The starting design was a 65-residue minibinder against a substrate-binding domain-containing protein from Actinomycetes. All structures and outcomes described here were computed, and none was measured in an experiment.

Target sequence: MSGERAMRRLLERRPDVDAVLAASDQMAVGALGALRRAGRRVPDDVAVVGFDDAPVARQVRPRLTTVRQPAEDLGARLARELRACTGGRPNTERGVVLRTKLIIRESG

Starting binder: DDDVDYDGDIVGLPLRRFSRRRRLEIYREAAQILRRALRRPPRSPEERAEVLEEIRRVKARARRQ

Here is the predicted structure of the unmutated complex.
Amino acid sequence: MSGERAMRRLLERRPDVDAVLAASDQMAVGALGALRRAGRRVPDDVAVVGFDDAPVARQVRPRLTTVRQPAEDLGARLARELRACTGGRPNTERGVVLRTKLIIRESG
Amino acid sequence: DDDVDYDGDIVGLPLRRFSRRRRLEIYREAAQILRRALRRPPRSPEERAEVLEEIRRVKARARRQ
Repeated sequence: MSGERAMRRLLERRPDVDAVLAASDQMAVGALGALRRAGRRVPDDVAVVGFDDAPVARQVRPRLTTVRQPAEDLGARLARELRACTGGRPNTERGVVLRTKLIIRESG
Repeated sequence: DDDVDYDGDIVGLPLRRFSRRRRLEIYREAAQILRRALRRPPRSPEERAEVLEEIRRVKARARRQ
């Protein structure tokens, strides 16, 4: 429930906030709960954006706008880690980097 | 400079003056900064200020368009 507490503190400091980004979908769900209790409508009064594109992002209402990290980006990190361990050379020309993707739903 | 409010796990942004397209651009970039800060929490007031400044730069770039 860290997202809920963080959102309550933020509302105390900035009652005029109109967009909130949370570091994870779970924290975003906590933020939705705090905003609902404060009488704020999402997205009409406050937009909410999460991170992960976890299954919960499709399960809550409104559904979460969130950020998806591509599997190839994670694979590239793993390849660098393995290279350090084996002393091998990864031929990973990162000139084309797979970017995080914004998955637009109703909350943002 | 005080328009961004960061609480470690959550950041609040006044984006009402931005178009929908600009807001979406800000979301994608600022969310990445916040996620990196979650994975590698700032250990000093200076590092915390750097997170805030990175987010402010995202917002400033979007405003100039």

The binder laid a short strand along one of the target's, with D9, V11 and L13 pairing backbone to backbone with target A23, L21 and A19. Before that strand, an acidic loop faced target R9, R13 and R14, and after it, L15 and R16 held target D18. The binder's first helix covered a hydrophobic surface including target L21, V49, F51 and L102, and its R35 formed a salt bridge with target D52.

Each mutant was compared with the parent sequence, the best design up to that point. Target residues are marked as such, and all others belong to the binder.

## Mutant 1: I10->V and L38->Y

I10, on the strand, lay against target G3, A6 and A22, while L38, on the helix, covered target A23 and M27. The modelled interface improved, and this mutant became the parent sequence. V10 gave up target G3 but reached target L10 and V20, and Y38 kept the leucine's partners. A snugger valine or a broader aromatic surface could explain the gain.

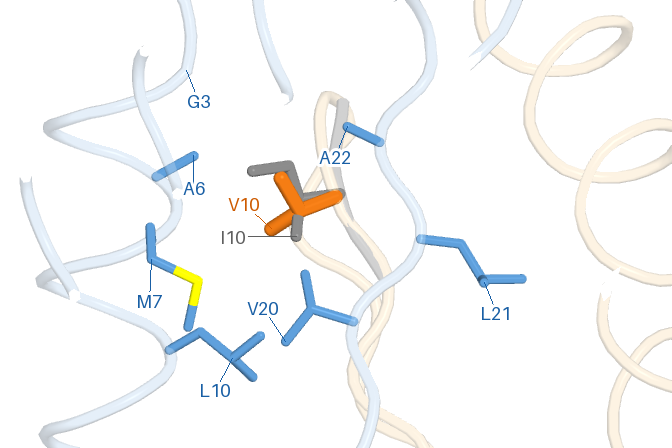
I10->V near target A6, L10, V20 and A22, with the old side chain in gray, the new one in orange and target residues in blue. Throughout, dashed lines are the polar contacts of just the one model drawn; the text follows the consensus of the predictions, so the two can differ.

## Mutant 2: D1->H and D7->I

Both swaps lay in the acidic loop, where D1 grazed target D16 and D7 touched target A6 and formed a salt bridge with target R13. Predicted affinity was far lower. H1 found no lasting partner, I7 settled against target A6 and L10, and V10 lost target V20 and A22. The branched hydrophobic residue may have unseated the neighbouring strand.

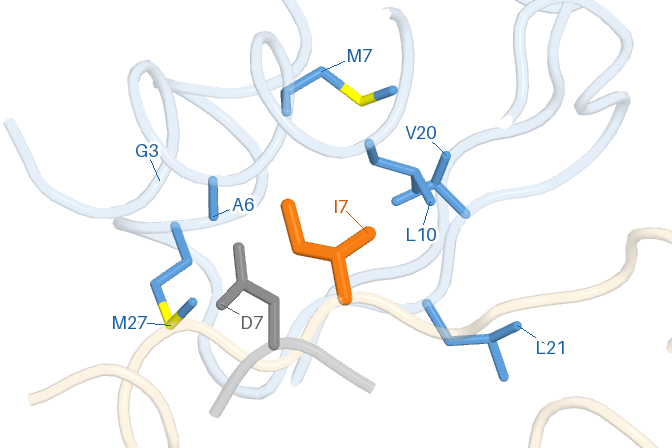
D7->I near target A6, M7 and L10, with the old binder laid onto the new pose.

## Mutant 3: V11->P and A30->E

V11 paired its backbone with target L21 and leaned on that side chain, which A30 only brushed from the helix. The mutant ranked far worse and could not be placed reliably on the target. Proline has no amide hydrogen to donate, so it probably broke the strand pairing, although a glutamate beside the hydrophobic surface may also have hurt.

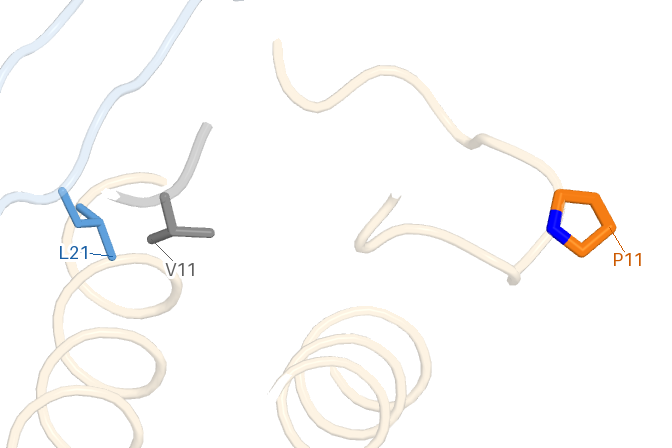
V11->P beside target L21, with the mutant laid onto the earlier design's pose.

## Mutant 4: D9->I and Y27->R

D9 paired with the backbone of target A23 and touched target M27. Y27 spread from the helix over target L21, V49, L102 and G108. These swaps were predicted to destabilize the complex severely. I9 kept its contacts and added target A6, whereas R27 lost target L102 and hydrogen-bonded to the backbone of target G108. Replacing a ring with a charged group on this hydrophobic patch was the likelier cause.

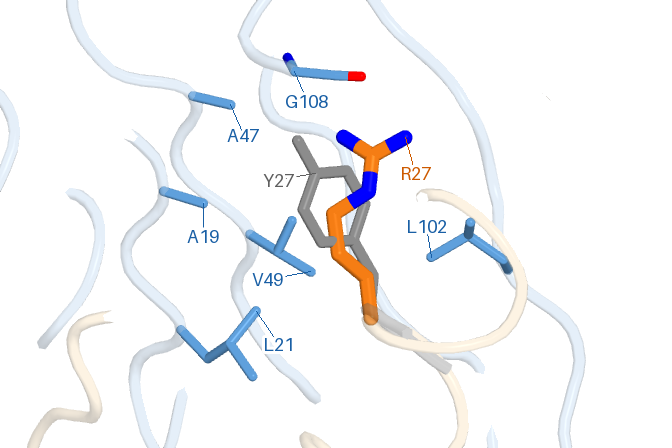
Y27->R among target L21, V49, L102 and G108.

## Mutant 5: R20->Y and A31->I

On the helix, R20 hydrogen-bonded to the backbone of target G108, and A31 rested on target F51. Predicted affinity was essentially unchanged, so the parent sequence stayed. Y20 preserved the hydrogen bond and I31 added target L21 and V67, but Y27 lost target L102 and G108. Extra packing in one place may have been offset in another.

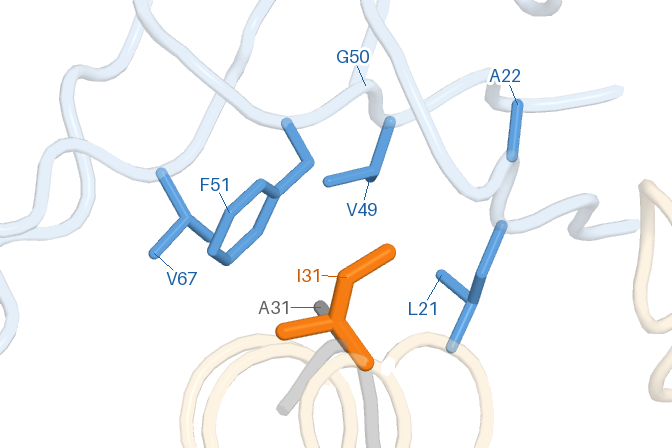
A31->I near target L21, V49, F51 and V67.

## Mutant 6: A30->G and L34->R

A30 skimmed target L21, and L34, a helical turn away, covered target L21, A22 and A23. The modelled interface deteriorated. G30 remained marginal, R34 reached only target A23, and both V11 and Y27 lost their packing against target L21. Arginine probably made a poor cover for this nonpolar stretch, and glycine may have loosened the helix.

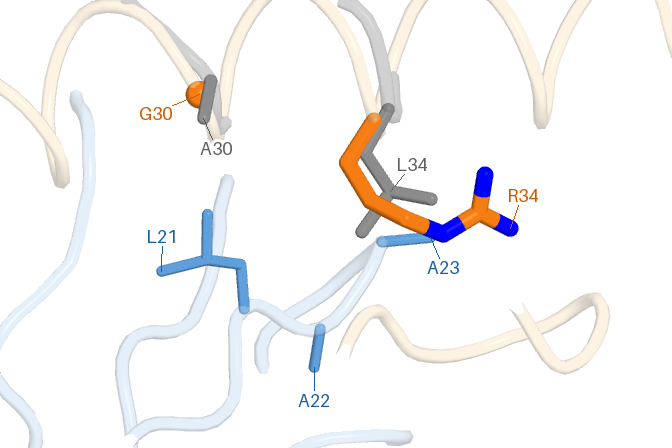
L34->R and A30->G beside target L21, A22 and A23.

## Mutant 7: D7->G and L34->N

D7 contacted target A6 and R13, while L34 shielded the target's strand from L21 to A23. This pair ranked worse than the parent sequence. G7 hardly reached target R13, and N34 traded the leucine's packing for a hydrogen bond to the backbone of target L21. That bond probably did not repay the lost hydrophobic cover, though a more flexible loop may have contributed.

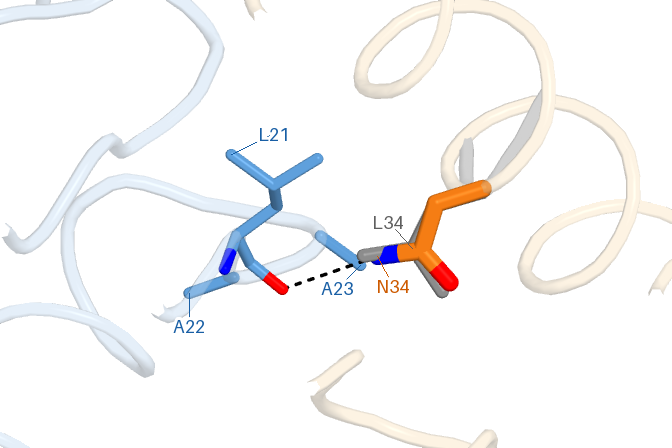
L34->N beside target L21, A22 and A23.

## Mutant 8: D7->E and L13->Y

D7 had its salt bridge with target R13, and L13 paired with the backbone of target A19 while touching target L21. The ranking hardly moved, and neither swap was kept. E7 bridged to both target R9 and R13, and Y13 added a backbone bond with target D18. Lost packing at V10, V11 and Y27 may have cancelled those additions.

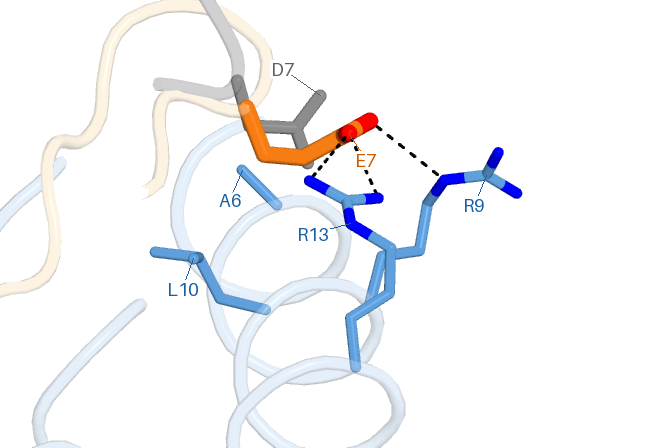
D7->E near target A6, R9, L10 and R13.

## Mutant 9: G12->M and L15->A

G12, in the strand, came only loosely near target L10, V17 and A19. L15 bonded through its backbone to target D18 and lay on target A19. Predicted affinity was lower. M12 reached target R14 and V17, but A15 and R16 both lost their backbone bonds to target D18, and V10 lost target A22. A long side chain in place of glycine may have pushed the strand out of position.

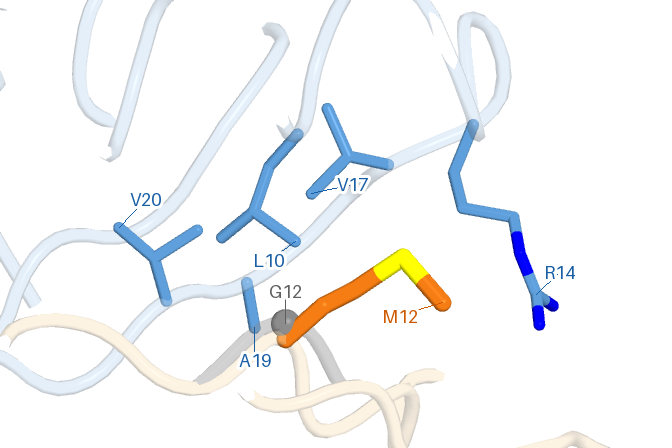
G12->M near target L10, R14, V17 and A19.

## Mutant 10: V11->R and L34->V

V11 and L34 both packed against target L21, from strand and helix respectively, and L34 also reached target A22 and A23. The modelled interface deteriorated sharply. R11 retained the backbone pairing but lost the packing, and the shorter V34 missed target A22. Backbone bonds apparently were not enough without close nonpolar cover around them.

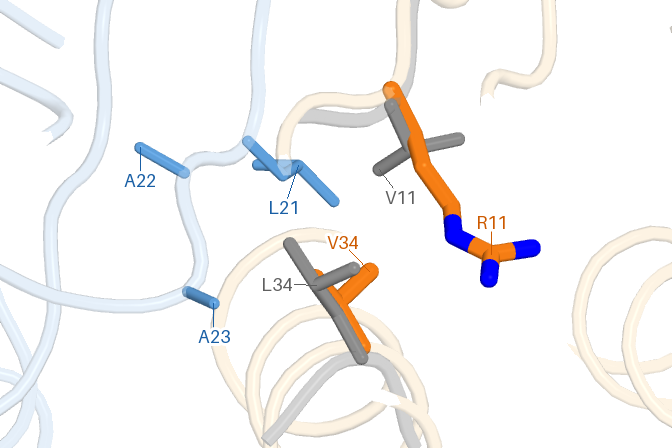
L34->V and V11->R around target L21, A22 and A23.

## Mutant 11: L15->Y and R35->Y

L15 contacted target D18 and A19. R35 hydrogen-bonded to the backbone of target A23, lay along target F51 and formed a salt bridge with target D52. The swaps were predicted to destabilize the complex greatly. Y15 reproduced the leucine's contacts, but Y35 kept only target F51, which pointed to the arginine's polar bonds as the main loss.

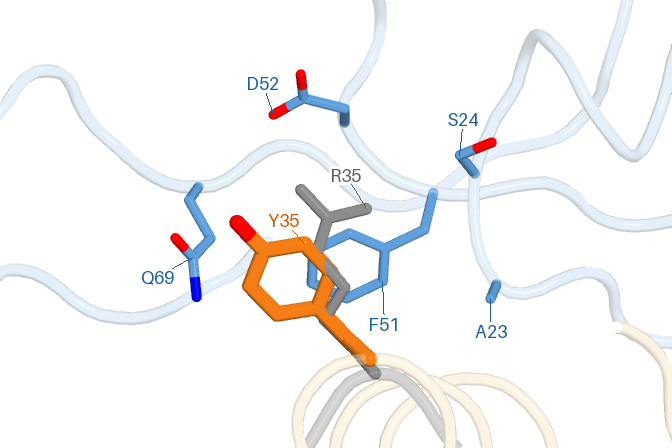
R35->Y near target A23, F51 and D52.

## Mutant 12: D7->E and Y38->L

D7 met target A6 and R13, and Y38 covered target A23 and M27. This combination ranked far worse. E7 again bridged two target arginines, but L38 missed target M27, V10 and V11 lost packing, and R48 came close to the like-charged target R13. Since mutant 8 had tolerated E7, removing the tyrosine was the more probable cause.

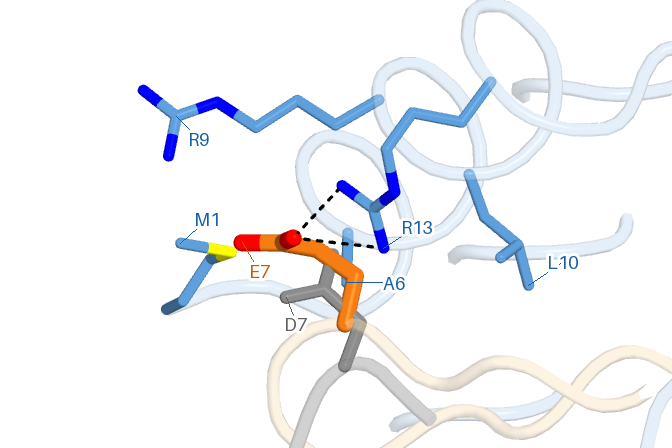
D7->E beside target A6, R9 and R13.

## Mutant 13: A31->R and R35->F

A31 and R35 both touched target F51, and R35 also bonded to target A23 and D52. Predicted affinity was much lower. R31 extended to target V67, F35 kept only target F51, and R20 and Q32 lost their hydrogen bonds to target G108 and T100. As in mutant 11, a ring seemed unable to replace the polar bonds of R35, though the bulky R31 may also have shifted the helix.

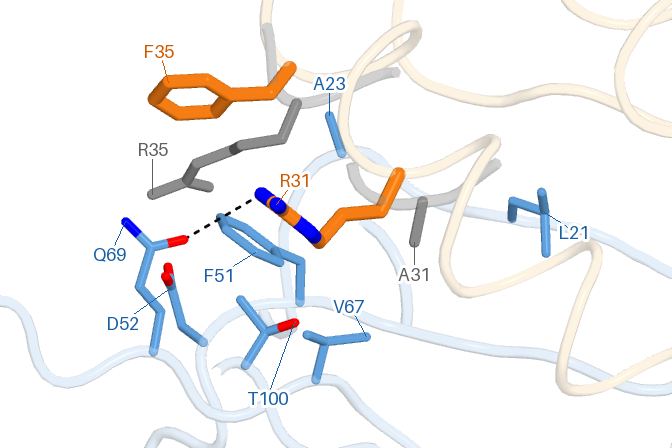
A31->R and R35->F near target A23, F51, D52 and V67.

## Mutant 14: D3->E and L15->H

D3 formed a salt bridge with target R14, while L15 bonded to target D18 and rested on target A19. The modelled interface deteriorated. E3 kept the salt bridge, H15 gained a further hydrogen bond to target D18, and the only loss was Y27's contact with target G108. These contacts offered no clear explanation.

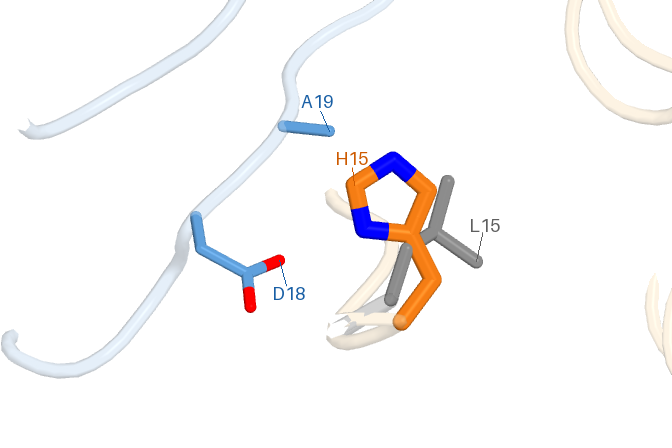
L15->H beside target D18 and A19.

## Mutant 15: V10->I and L15->A

V10 sat among target A6, L10, V20 and A22, and L15 contacted target D18 and A19. The mutant ranked about level with the parent sequence and was not kept. I10 touched target A6, M7 and V20, while A15 held its backbone bond but lost target A19. Tolerance of both swaps suggested that Y38 had mattered more in mutant 1, and M12 in mutant 9.

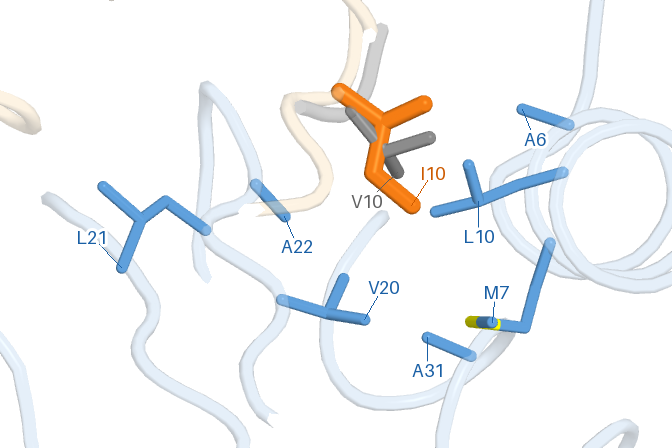
V10->I near target A6, M7, L10 and V20.

## Mutant 16: L34->I and Y38->M

L34 covered target L21, A22 and A23, and Y38 continued that cover over target A23 and M27. Together the swaps were predicted to destabilize the complex. I34 lost target A22, M38 kept both partners, and V11 slipped off the side chain of target L21. Both new residues were hydrophobic, so shape probably mattered here as well.

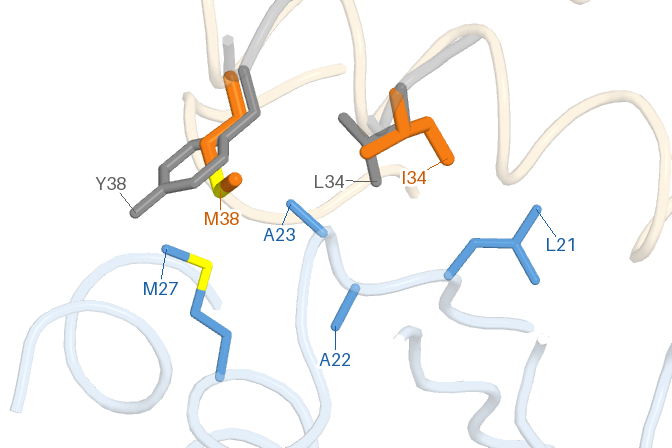
L34->I and Y38->M along target L21, A22, A23 and M27.

## Mutant 17: D3->K and D7->R

D3 and D7 formed salt bridges with target R14 and R13, respectively. Reversing both charges left predicted affinity about the same, and the parent sequence stood. K3 made only glancing contact with target R14 and D16, and R7 lay against target R13 despite their like charges. These salt bridges seemed to contribute little, perhaps because water competed for them.

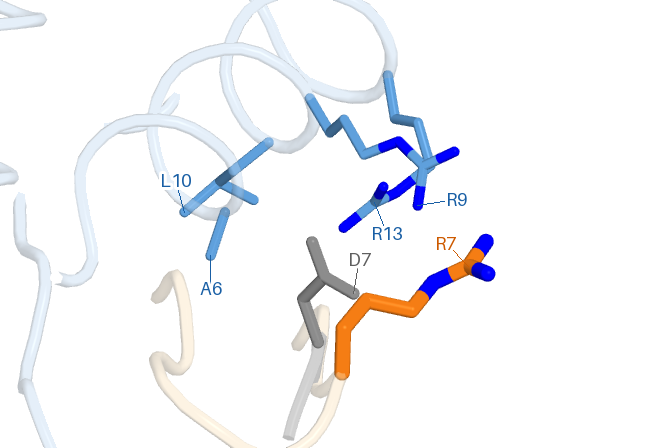
D7->R near target A6, R9, L10 and R13.

## Mutant 18: D5->V and L13->F

D5 touched target L10 and formed salt bridges with target R13 and R14. L13 paired with target A19 and leaned on target L21. Predicted affinity was higher, and both swaps entered the parent sequence. V5 packed against target L10, R13 and R14 without salt bridges, while F13 added packing on target A19 and a backbone bond with target D18. Better nonpolar cover at either site could explain the gain, although the similar Y13 had brought no net benefit in mutant 8.

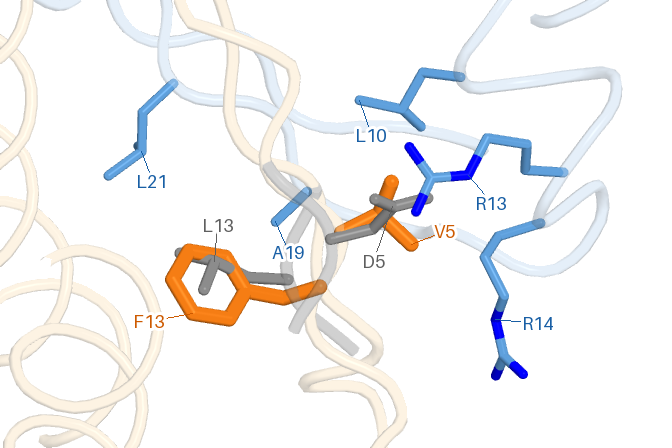
L13->F and D5->V with target L10, R13, R14, A19 and L21.

## Mutant 19: G8->P and D9->H

G8 had no stable partner, and D9 paired with target A23 and touched target M27. The modelled interface was about as good as before, so neither swap was adopted. P8 brushed target A23, and H9 kept the aspartate's contacts while adding target S2 and A6. Position 9 probably contributed mainly through its backbone.

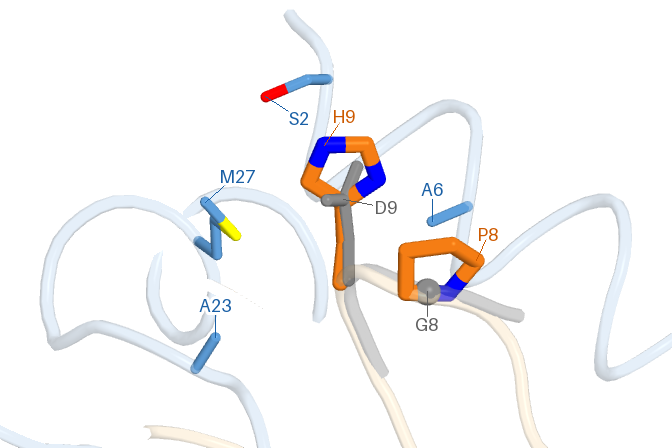
D9->H and G8->P near target S2, A6, A23 and M27.

## The best design and what the target wants

Mutant 18 was the best overall. It carried D5->V, I10->V, L13->F and L38->Y, and ranked far better than the starting design, with a confidently modelled interface.

Final binder: DDDVVYDGDVVGFPLRRFSRRRRLEIYREAAQILRRAYRRPPRSPEERAEVLEEIRRVKARARRQ

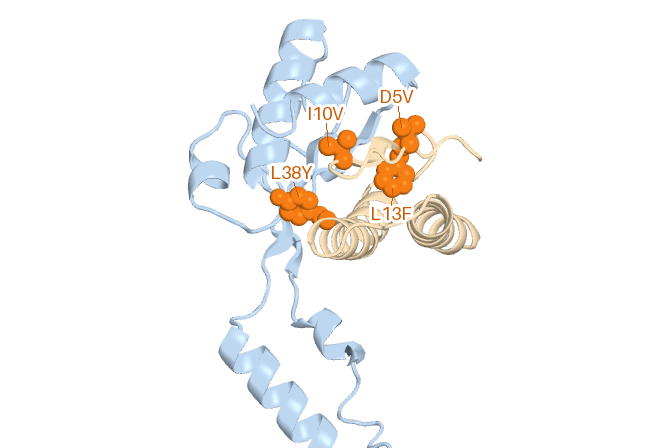
The whole final complex, with the target in pale blue, the binder in pale orange and side chains that differ from the start as orange spheres.

Every swap was tested in a pair, so preferences at single positions remain inferences. The predictions favored a binder strand paired with target D18 to A23, with valine or isoleucine at 10, valine at 11, glycine at 12 and phenylalanine at 13. On the helix, they favored Y27 over target V49 and L102, leucine specifically at 34 over target L21 to A23, and Y38 over target M27. R35 appeared to be the key charged residue, linking target A23, F51 and D52.

Charge in the N-terminal loop seemed to matter less, and the best design had a nonpolar valine at 5. Additional hydrogen bonds or salt bridges did not reliably raise predicted affinity. The predictions argued against proline at 11, bulk at 12, isoleucine at 7, aromatic replacements for R35, and charged or polar side chains at 11, 27 and 34, where the binder covered target L21.